The target is a helix-turn-helix DNA binding domain protein from an unclassified Caudoviricetes virus.

Target sequence: MTDYQEQARREREASRARRRHFQQMDERMRLDGERATRLLLDEFFPAGAPEGLLERICTSRNRLVKEIVSLEKVVREMHDGINRIKNEADQRWVDGFNECAQQVRAHAEELGVSEPVVNSLLRNQVRMQEAEQAEKNQAATQQVEWSRT

Starting minibinder: EYDLFFISKEELKKIINSDPETLKSVINELEKQFEKNYEAFKKLFELLRKKISDSDDDDDDDDEEIEELKRLAKKHKANLLQNLDIIIILKAKL

Here is the predicted structure of the unmutated complex.
């Protein structure tokens, strides 16, 4: 019960953090675009750009950026959702292995199986699981970098 | 089909100082390319959604395709933004 409530709180905090991240990136893109446009106008209108031209370009650019961000948000949210489902499945596997390992250790003493043999078998399984989790963590990091563009 | 047209600063300097008929012709071509590239951009996102939805946990090739599609979408995004700026600048010269 307390563990479930804490998991739900952690998930809400992660969701709010992702929303803040997207908002910061969106604002950065708008500021970078305005700066690039000012530089372009200075180059092609050295005597001064027509009044209101920078505002017209920025308004049109911001409208297009909103459409693009909407598309990117949909894809990102779907990809994040699928990755959460995969991570939950991996956690169930780890929990099941740990329960099984506890049962194996409990029986090893009764059956006279040497502890080094039991440890070797369980250690090999843990090594395989850690390699799979590291691969997934690397994929998740790459997805965060995609959303910054 | 996915040939993105990027105008260099040198080409833009020549175009912006051209006669009005040349400016009108370039603007018309850029508007056509903008519409074509925007539709291609939307199709890339449909393909991305489908590939992500169909992705298998154990298929590293799917992950590589998704990243390539993201890279291609970023290139189309840059082209759309540049072309929009250029179209508006050229219309202001006209």

Every structure and outcome here comes from computer prediction, with nothing measured at the bench.

What do K74M, K77M and L80H do in the binder's third helix? K77 rests on target I68 and forms a salt bridge with E72, while K74 and L80 only graze target T149 and L64. The trial is predicted to weaken binding sharply, leaving no reliable pose. Losing the salt bridge may contribute, but the replacements cannot be judged separately.

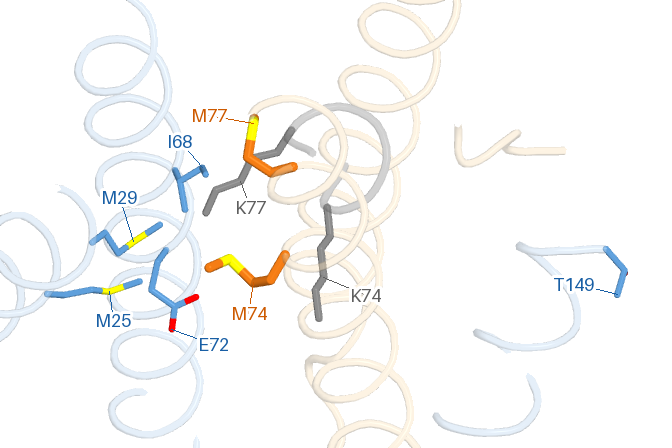
K77M and K74M near target I68, E72 and T149, with old side chains gray, new ones orange and target residues blue. Only one of the repeated predictions is pictured each time, with dashes for its possible hydrogen bonds; the text counts only contacts that most of the models share.

How do F41V and I52F in helix 2 fare with D57W in the loop? F41 lies against target I68 and L71, I52 against M78 and H79, and D57 pairs with K86 and K136. Together they are predicted to weaken binding. F52 and W57 reach more nonpolar surface, including target I82, but V41 loses steady contact and the loop's salt bridges vanish, which probably outweighs the gain.

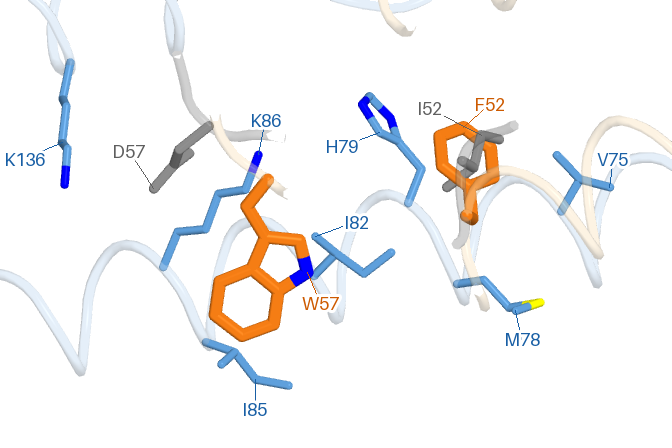
I52F and D57W beside target M78, H79, I82 and K86.

What follows from L80F and L81I in helix 3? L80 brushes target L64, and L81 nestles against R61 and L64. Predicted binding weakens greatly, and no dependable pose emerges. A bulky ring at 80 or branching near the backbone at 81 might disturb how the helix sits.

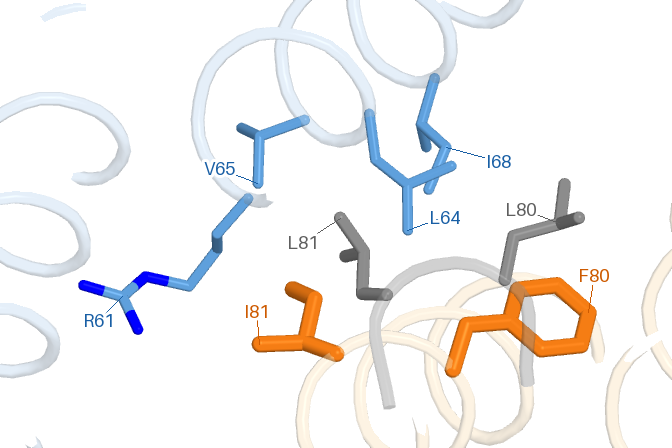
L81I and L80F by target R61, L64, V65 and I68.

Do K9Q in helix 1 and I88S in helix 3 matter? K9 forms a salt bridge with target E43, and I88 touches I57. Binding is predicted to stay about the same, so the starting design remains the running best. Q9 hydrogen-bonds to E43 and S88 still meets I57, suggesting that both contacts tolerate different chemistry.

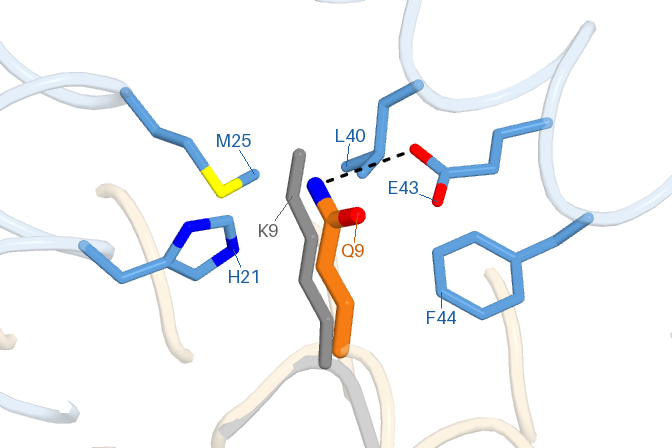
K9Q near target E43 and F44, with the old binder laid onto the new pose.

What happens with I16L, D57W and L81D? I16 in helix 1 leans on target F44, D57 pairs with K86 and K136, and L81 contacts R61 and L64. This combination is predicted to weaken binding severely, with no trustworthy pose. Placing a charge against nonpolar L64 is a plausible cost, as is removing the loop's salt bridges.

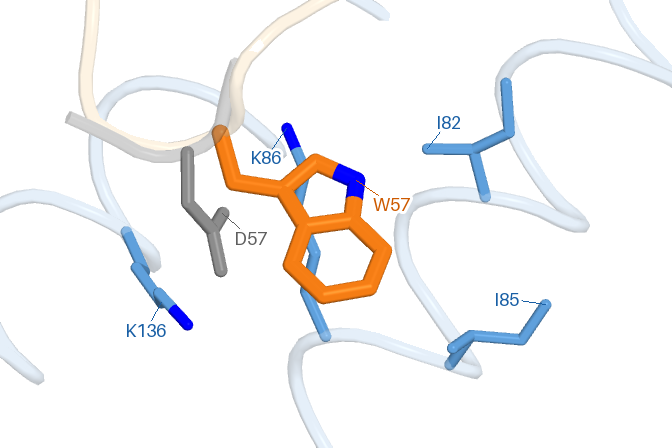
D57W near target I82, K86 and K136, with the variant laid onto the earlier pose.

Where do P20D and R49K in helix 2 lead? P20 has no steady target contact, and R49 skims target V74, V75 and M78. The pair is predicted to strengthen binding and becomes the running best. K49 settles against V75 and M78, perhaps because its slimmer chain fits more closely. D20 makes no lasting contact, though it could act through the binder's fold.

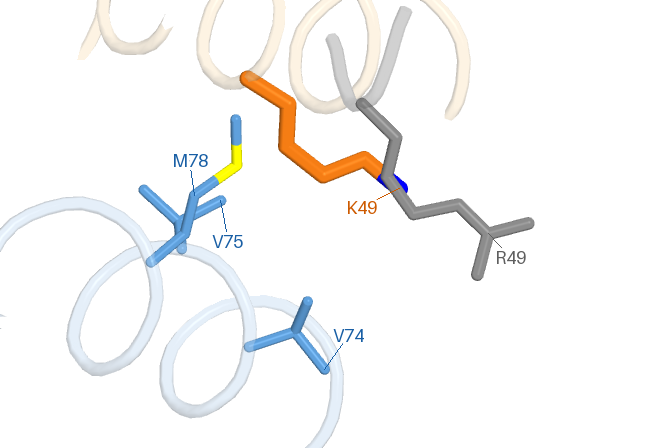
R49K beside target V74, V75 and M78.

How does this design respond to K9H, K77I and L81V? K9 pairs with target E43, K77 contacts E72 and I68, and L81 lies on R61 and L64. The prediction is for much weaker binding and no reliable pose. K9 gave way to glutamine without apparent cost, so suspicion falls more on the two helix 3 replacements.

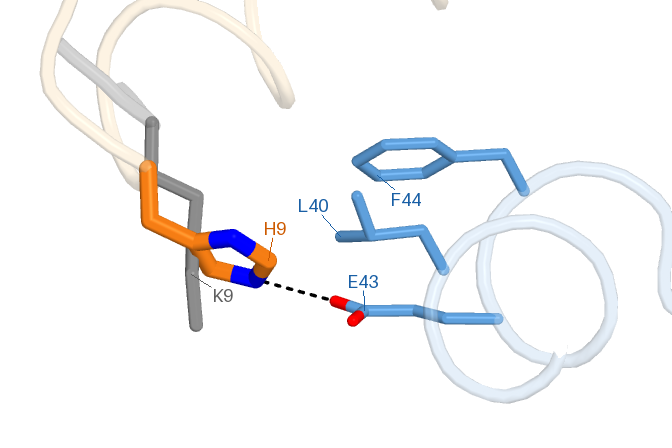
K9H near target L40, E43 and F44.

What comes of Y38H, F45H and K49L along helix 2? Y38 touches target L64 and hydrogen-bonds to E67, binder F45 covers L71, E72 and V75, and K49 meets V75 and M78. These replacements are predicted to strengthen binding, and all join the running best. H38 keeps the hydrogen bond, H45 retains only L71, and L49 spans V74, V75 and M78. Leucine likely suits that nonpolar patch, though credit is shared, and binder L81 also gains contacts with target R61 and I68.

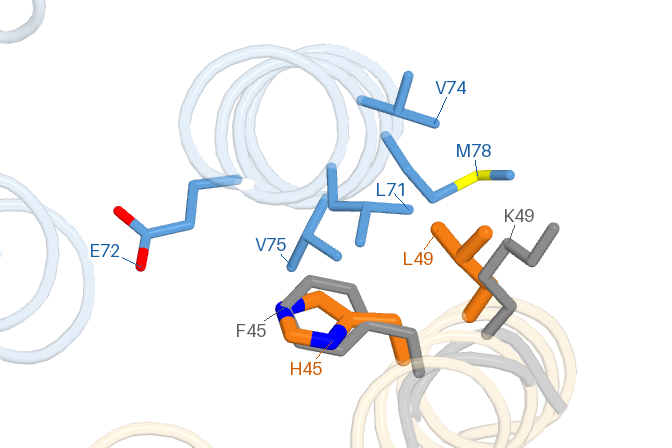
K49L and F45H along target L71, V74, V75 and M78, with the old binder laid onto the new pose.

What is the effect of E67K and I88V in helix 3? Binder E67 has no steady partner, and I88 touches target I57. Predicted binding hardly moves, and neither is kept. K67 also lacks a partner, while V88 preserves the I57 contact, so little changes at the interface.

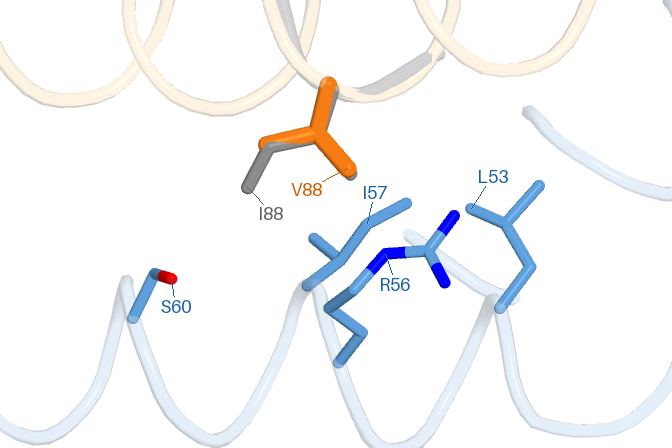
I88V near target R56 and I57.

How do H45S, I52L and D57S play out? H45 rests on target L71, I52 on M78 and H79, and D57 pairs with K86. They are predicted to weaken binding substantially. L52 keeps both partners, but the serines scarcely reach the target, and binder L81 loses target I68. Reduced packing and the missing salt bridge are likely causes.

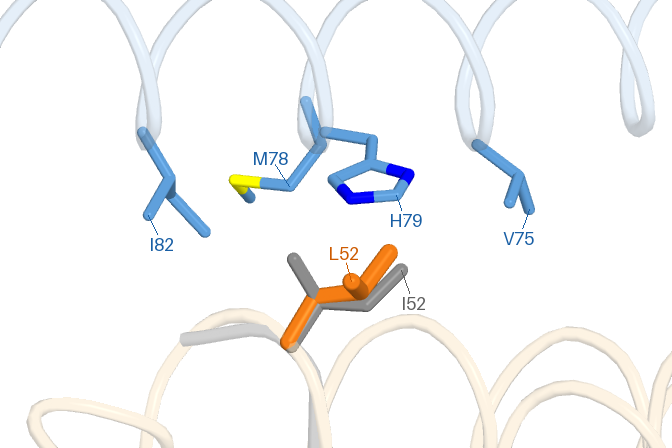
I52L beside target M78 and H79.

What about L80Y, I89L and A92G in helix 3? L80 grazes target L64, I89 sits against L40 and L41, and A92 meets L53. Binding is predicted to weaken drastically, and the pose becomes uncertain. Glycine removes a methyl group and tends to loosen helices, while position 80 again receives a ring; either could be responsible.

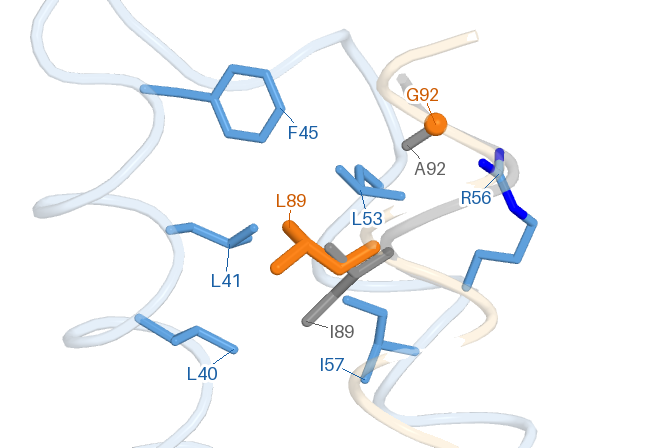
I89L and A92G near target L40, L41 and L53.

Do F34Y in helix 2 and D85N in helix 3 make a difference? F34 contacts target L64, and D85 forms a salt bridge with R61. Binding is predicted to hold roughly level, and the running best stands. Y34 makes only glancing contact, while N85 hydrogen-bonds to target T37, possibly compensating for the lost bridge.

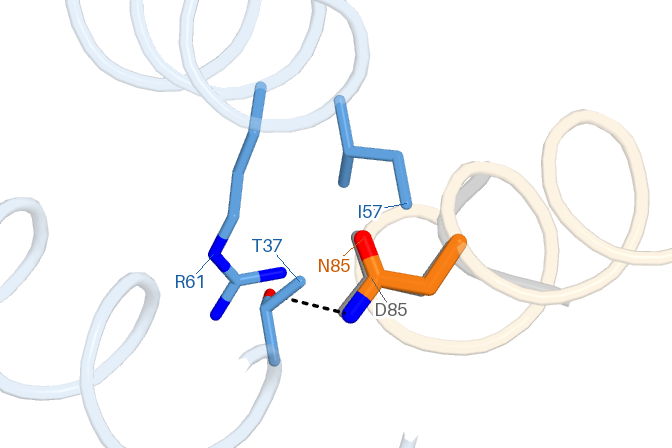
D85N near target T37 and R61.

What results from H38Y, L81I and L84E? H38 hydrogen-bonds to target E67, L81 contacts R61, L64 and I68, and L84 in helix 3 touches S60, R61 and L64. The trial is predicted to weaken binding. Y38 keeps the hydrogen bond, and E84 bonds with target S60 and R63. However, I81 trades L64 and I68 for V65 and loses a backbone hydrogen bond to R61, which the new polar contacts may not repay.

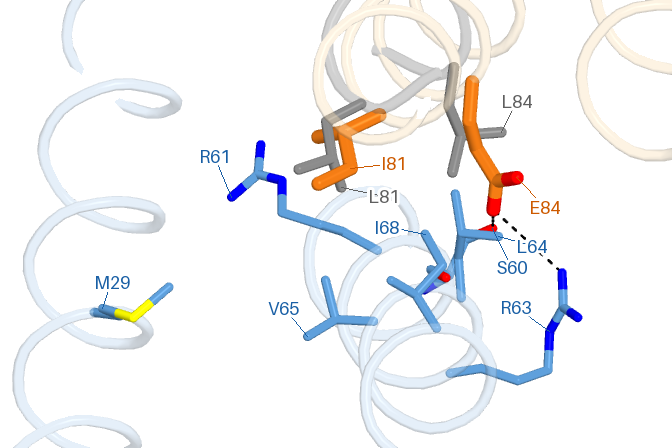
L81I and L84E among target S60, R61, R63, L64 and V65.

How do K9Y, L84M and D85S compare? K9 pairs with target E43, L84 lies on S60, R61 and L64, and D85 pairs with R61. Weaker binding is predicted. Y9 hydrogen-bonds to E43 and touches F44, but binder K13 loses its E43 salt bridge. M84 and S85 largely let go of target R61, and unlike asparagine, the serine finds no substitute bond, which may explain the decline.

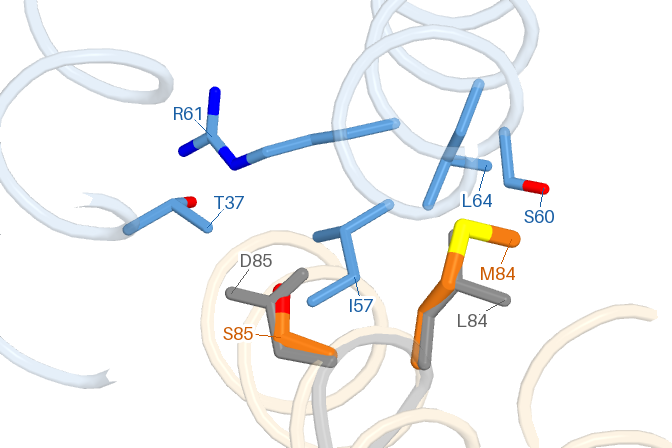
L84M and D85S near target S60, R61 and L64.

What do L49M, I52H and D85W bring? L49 covers target V74, V75 and M78, I52 meets M78 and H79, and D85 pairs with R61. They are predicted to weaken binding markedly. H52 keeps its neighbors, but M49 holds only M78, and W85 trades the salt bridge for target L40, which binder I89 loses. Poorer contact on both helices probably adds up.

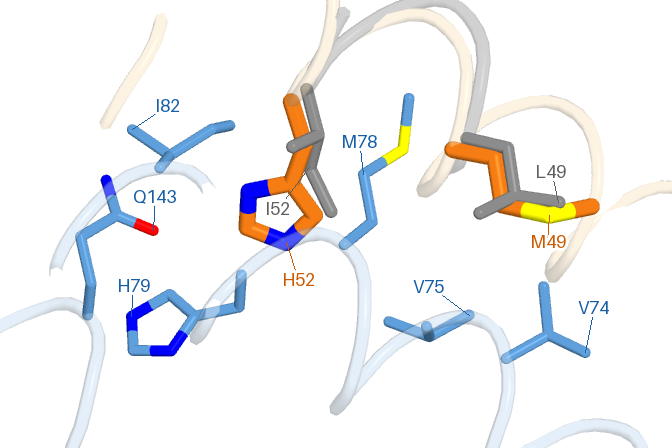
I52H and L49M by target V74, V75, M78 and H79.

What happens under L84V and I88M, a turn apart in helix 3? L84 touches target S60, R61 and L64, and I88 touches I57. This pair is predicted to strengthen binding and enters the running best. V84 gives up L64, while M88 reaches R56 as well as I57. Binder D85 adds a hydrogen bond to target T37, and binder K93 one to the backbone of F44, suggesting that the helix settles more favorably.

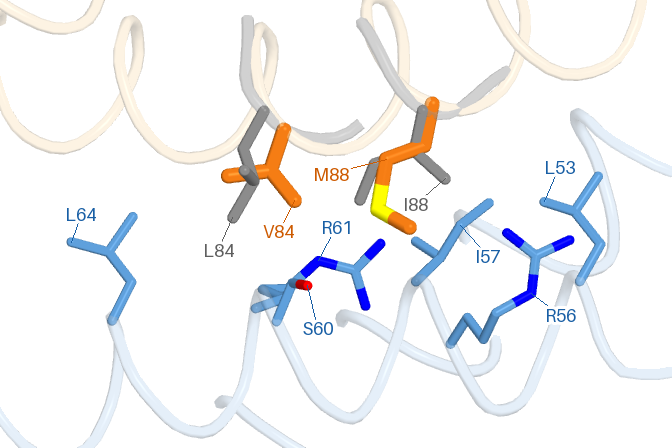
L84V and I88M against target R56, I57, S60 and R61.

How do K13R, F41W and N83G fare? K13 in helix 1 pairs with target E43 and touches F44, F41 lies on I68 and L71, and N83 in helix 3 has no steady contact. Predicted binding is essentially unchanged, and none is carried forward. R13 keeps both partners and W41 adds target E67, so these larger side chains seem to do much the same jobs.

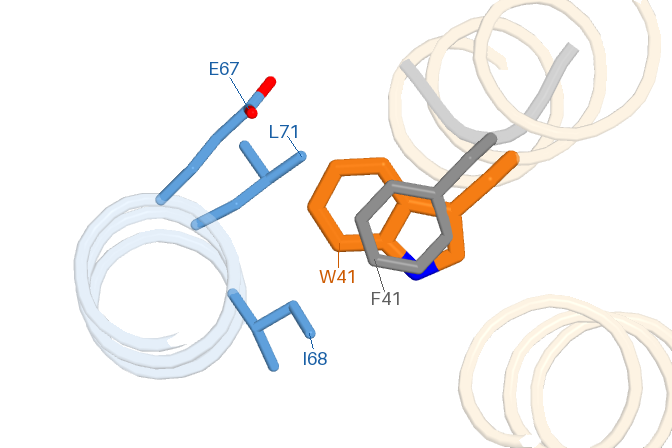
F41W beside target E67, I68 and L71.

What is the outcome of I16S, F41Y and L81F? I16 touches target F44, F41 contacts I68 and L71, and L81 meets R61, L64 and I68. No appreciable change in binding is predicted, so the running best stays. Y41 adds a hydrogen bond to target E72, and F81 extends to M29 and V65. S16 nearly leaves F44 and binder V84 loses its contacts, so gains and losses may cancel.

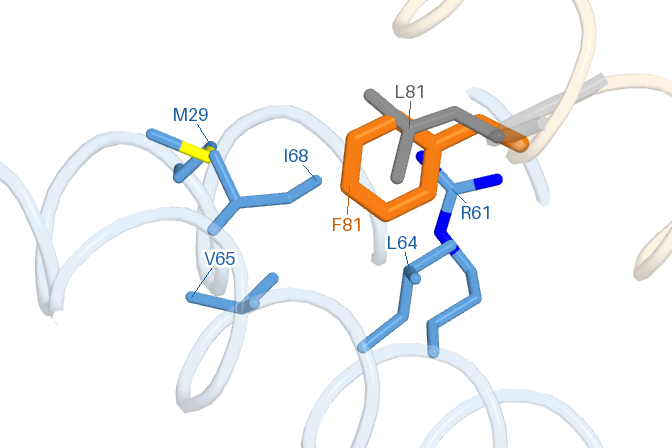
L81F among target M29, R61, L64, V65 and I68.

The best design overall carries P20D, Y38H, F45H, R49L, L84V and I88M. It has a confidently modelled interface and is predicted to bind far more strongly than the start.

Final sequence: EYDLFFISKEELKKIINSDDETLKSVINELEKQFEKNHEAFKKLHELLLKKISDSDDDDDDDDEEIEELKRLAKKHKANLLQNVDIIMILKAKL

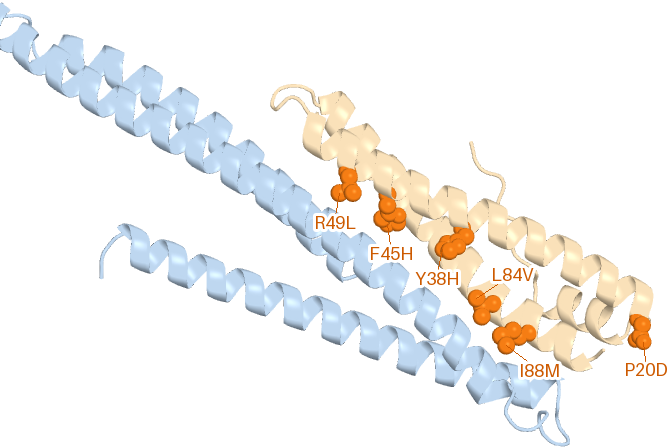
The whole final complex, with the target pale blue, the binder pale orange and side chains that differ from the start as orange spheres.

For this target, the predictions favor nonpolar packing along its helices, flanked by polar partners. In binder helix 2, that means an aromatic at 41 for target I68 and L71, leucine at 49 for V74, V75 and M78, and isoleucine at 52, with histidines at 38 and 45 meeting E67 and L71. In helix 3, they favor leucine or phenylalanine at 81 against target L64 and I68, valine at 84 together with methionine at 88, and keeping I89 and A92. Binder K9 or Q9 and K13 or R13 suit target E43, D57 suits K86, K77 suits E72, and D85 or N85 suits the area around R61 and T37.

The predictions disfavor rings at binder position 80; isoleucine, valine or aspartate at 81; shrinking 41 or 45 to a small side chain; and removing the charges at 57 and 77. Every trial changes several residues at once, so these preferences are inferences from combinations.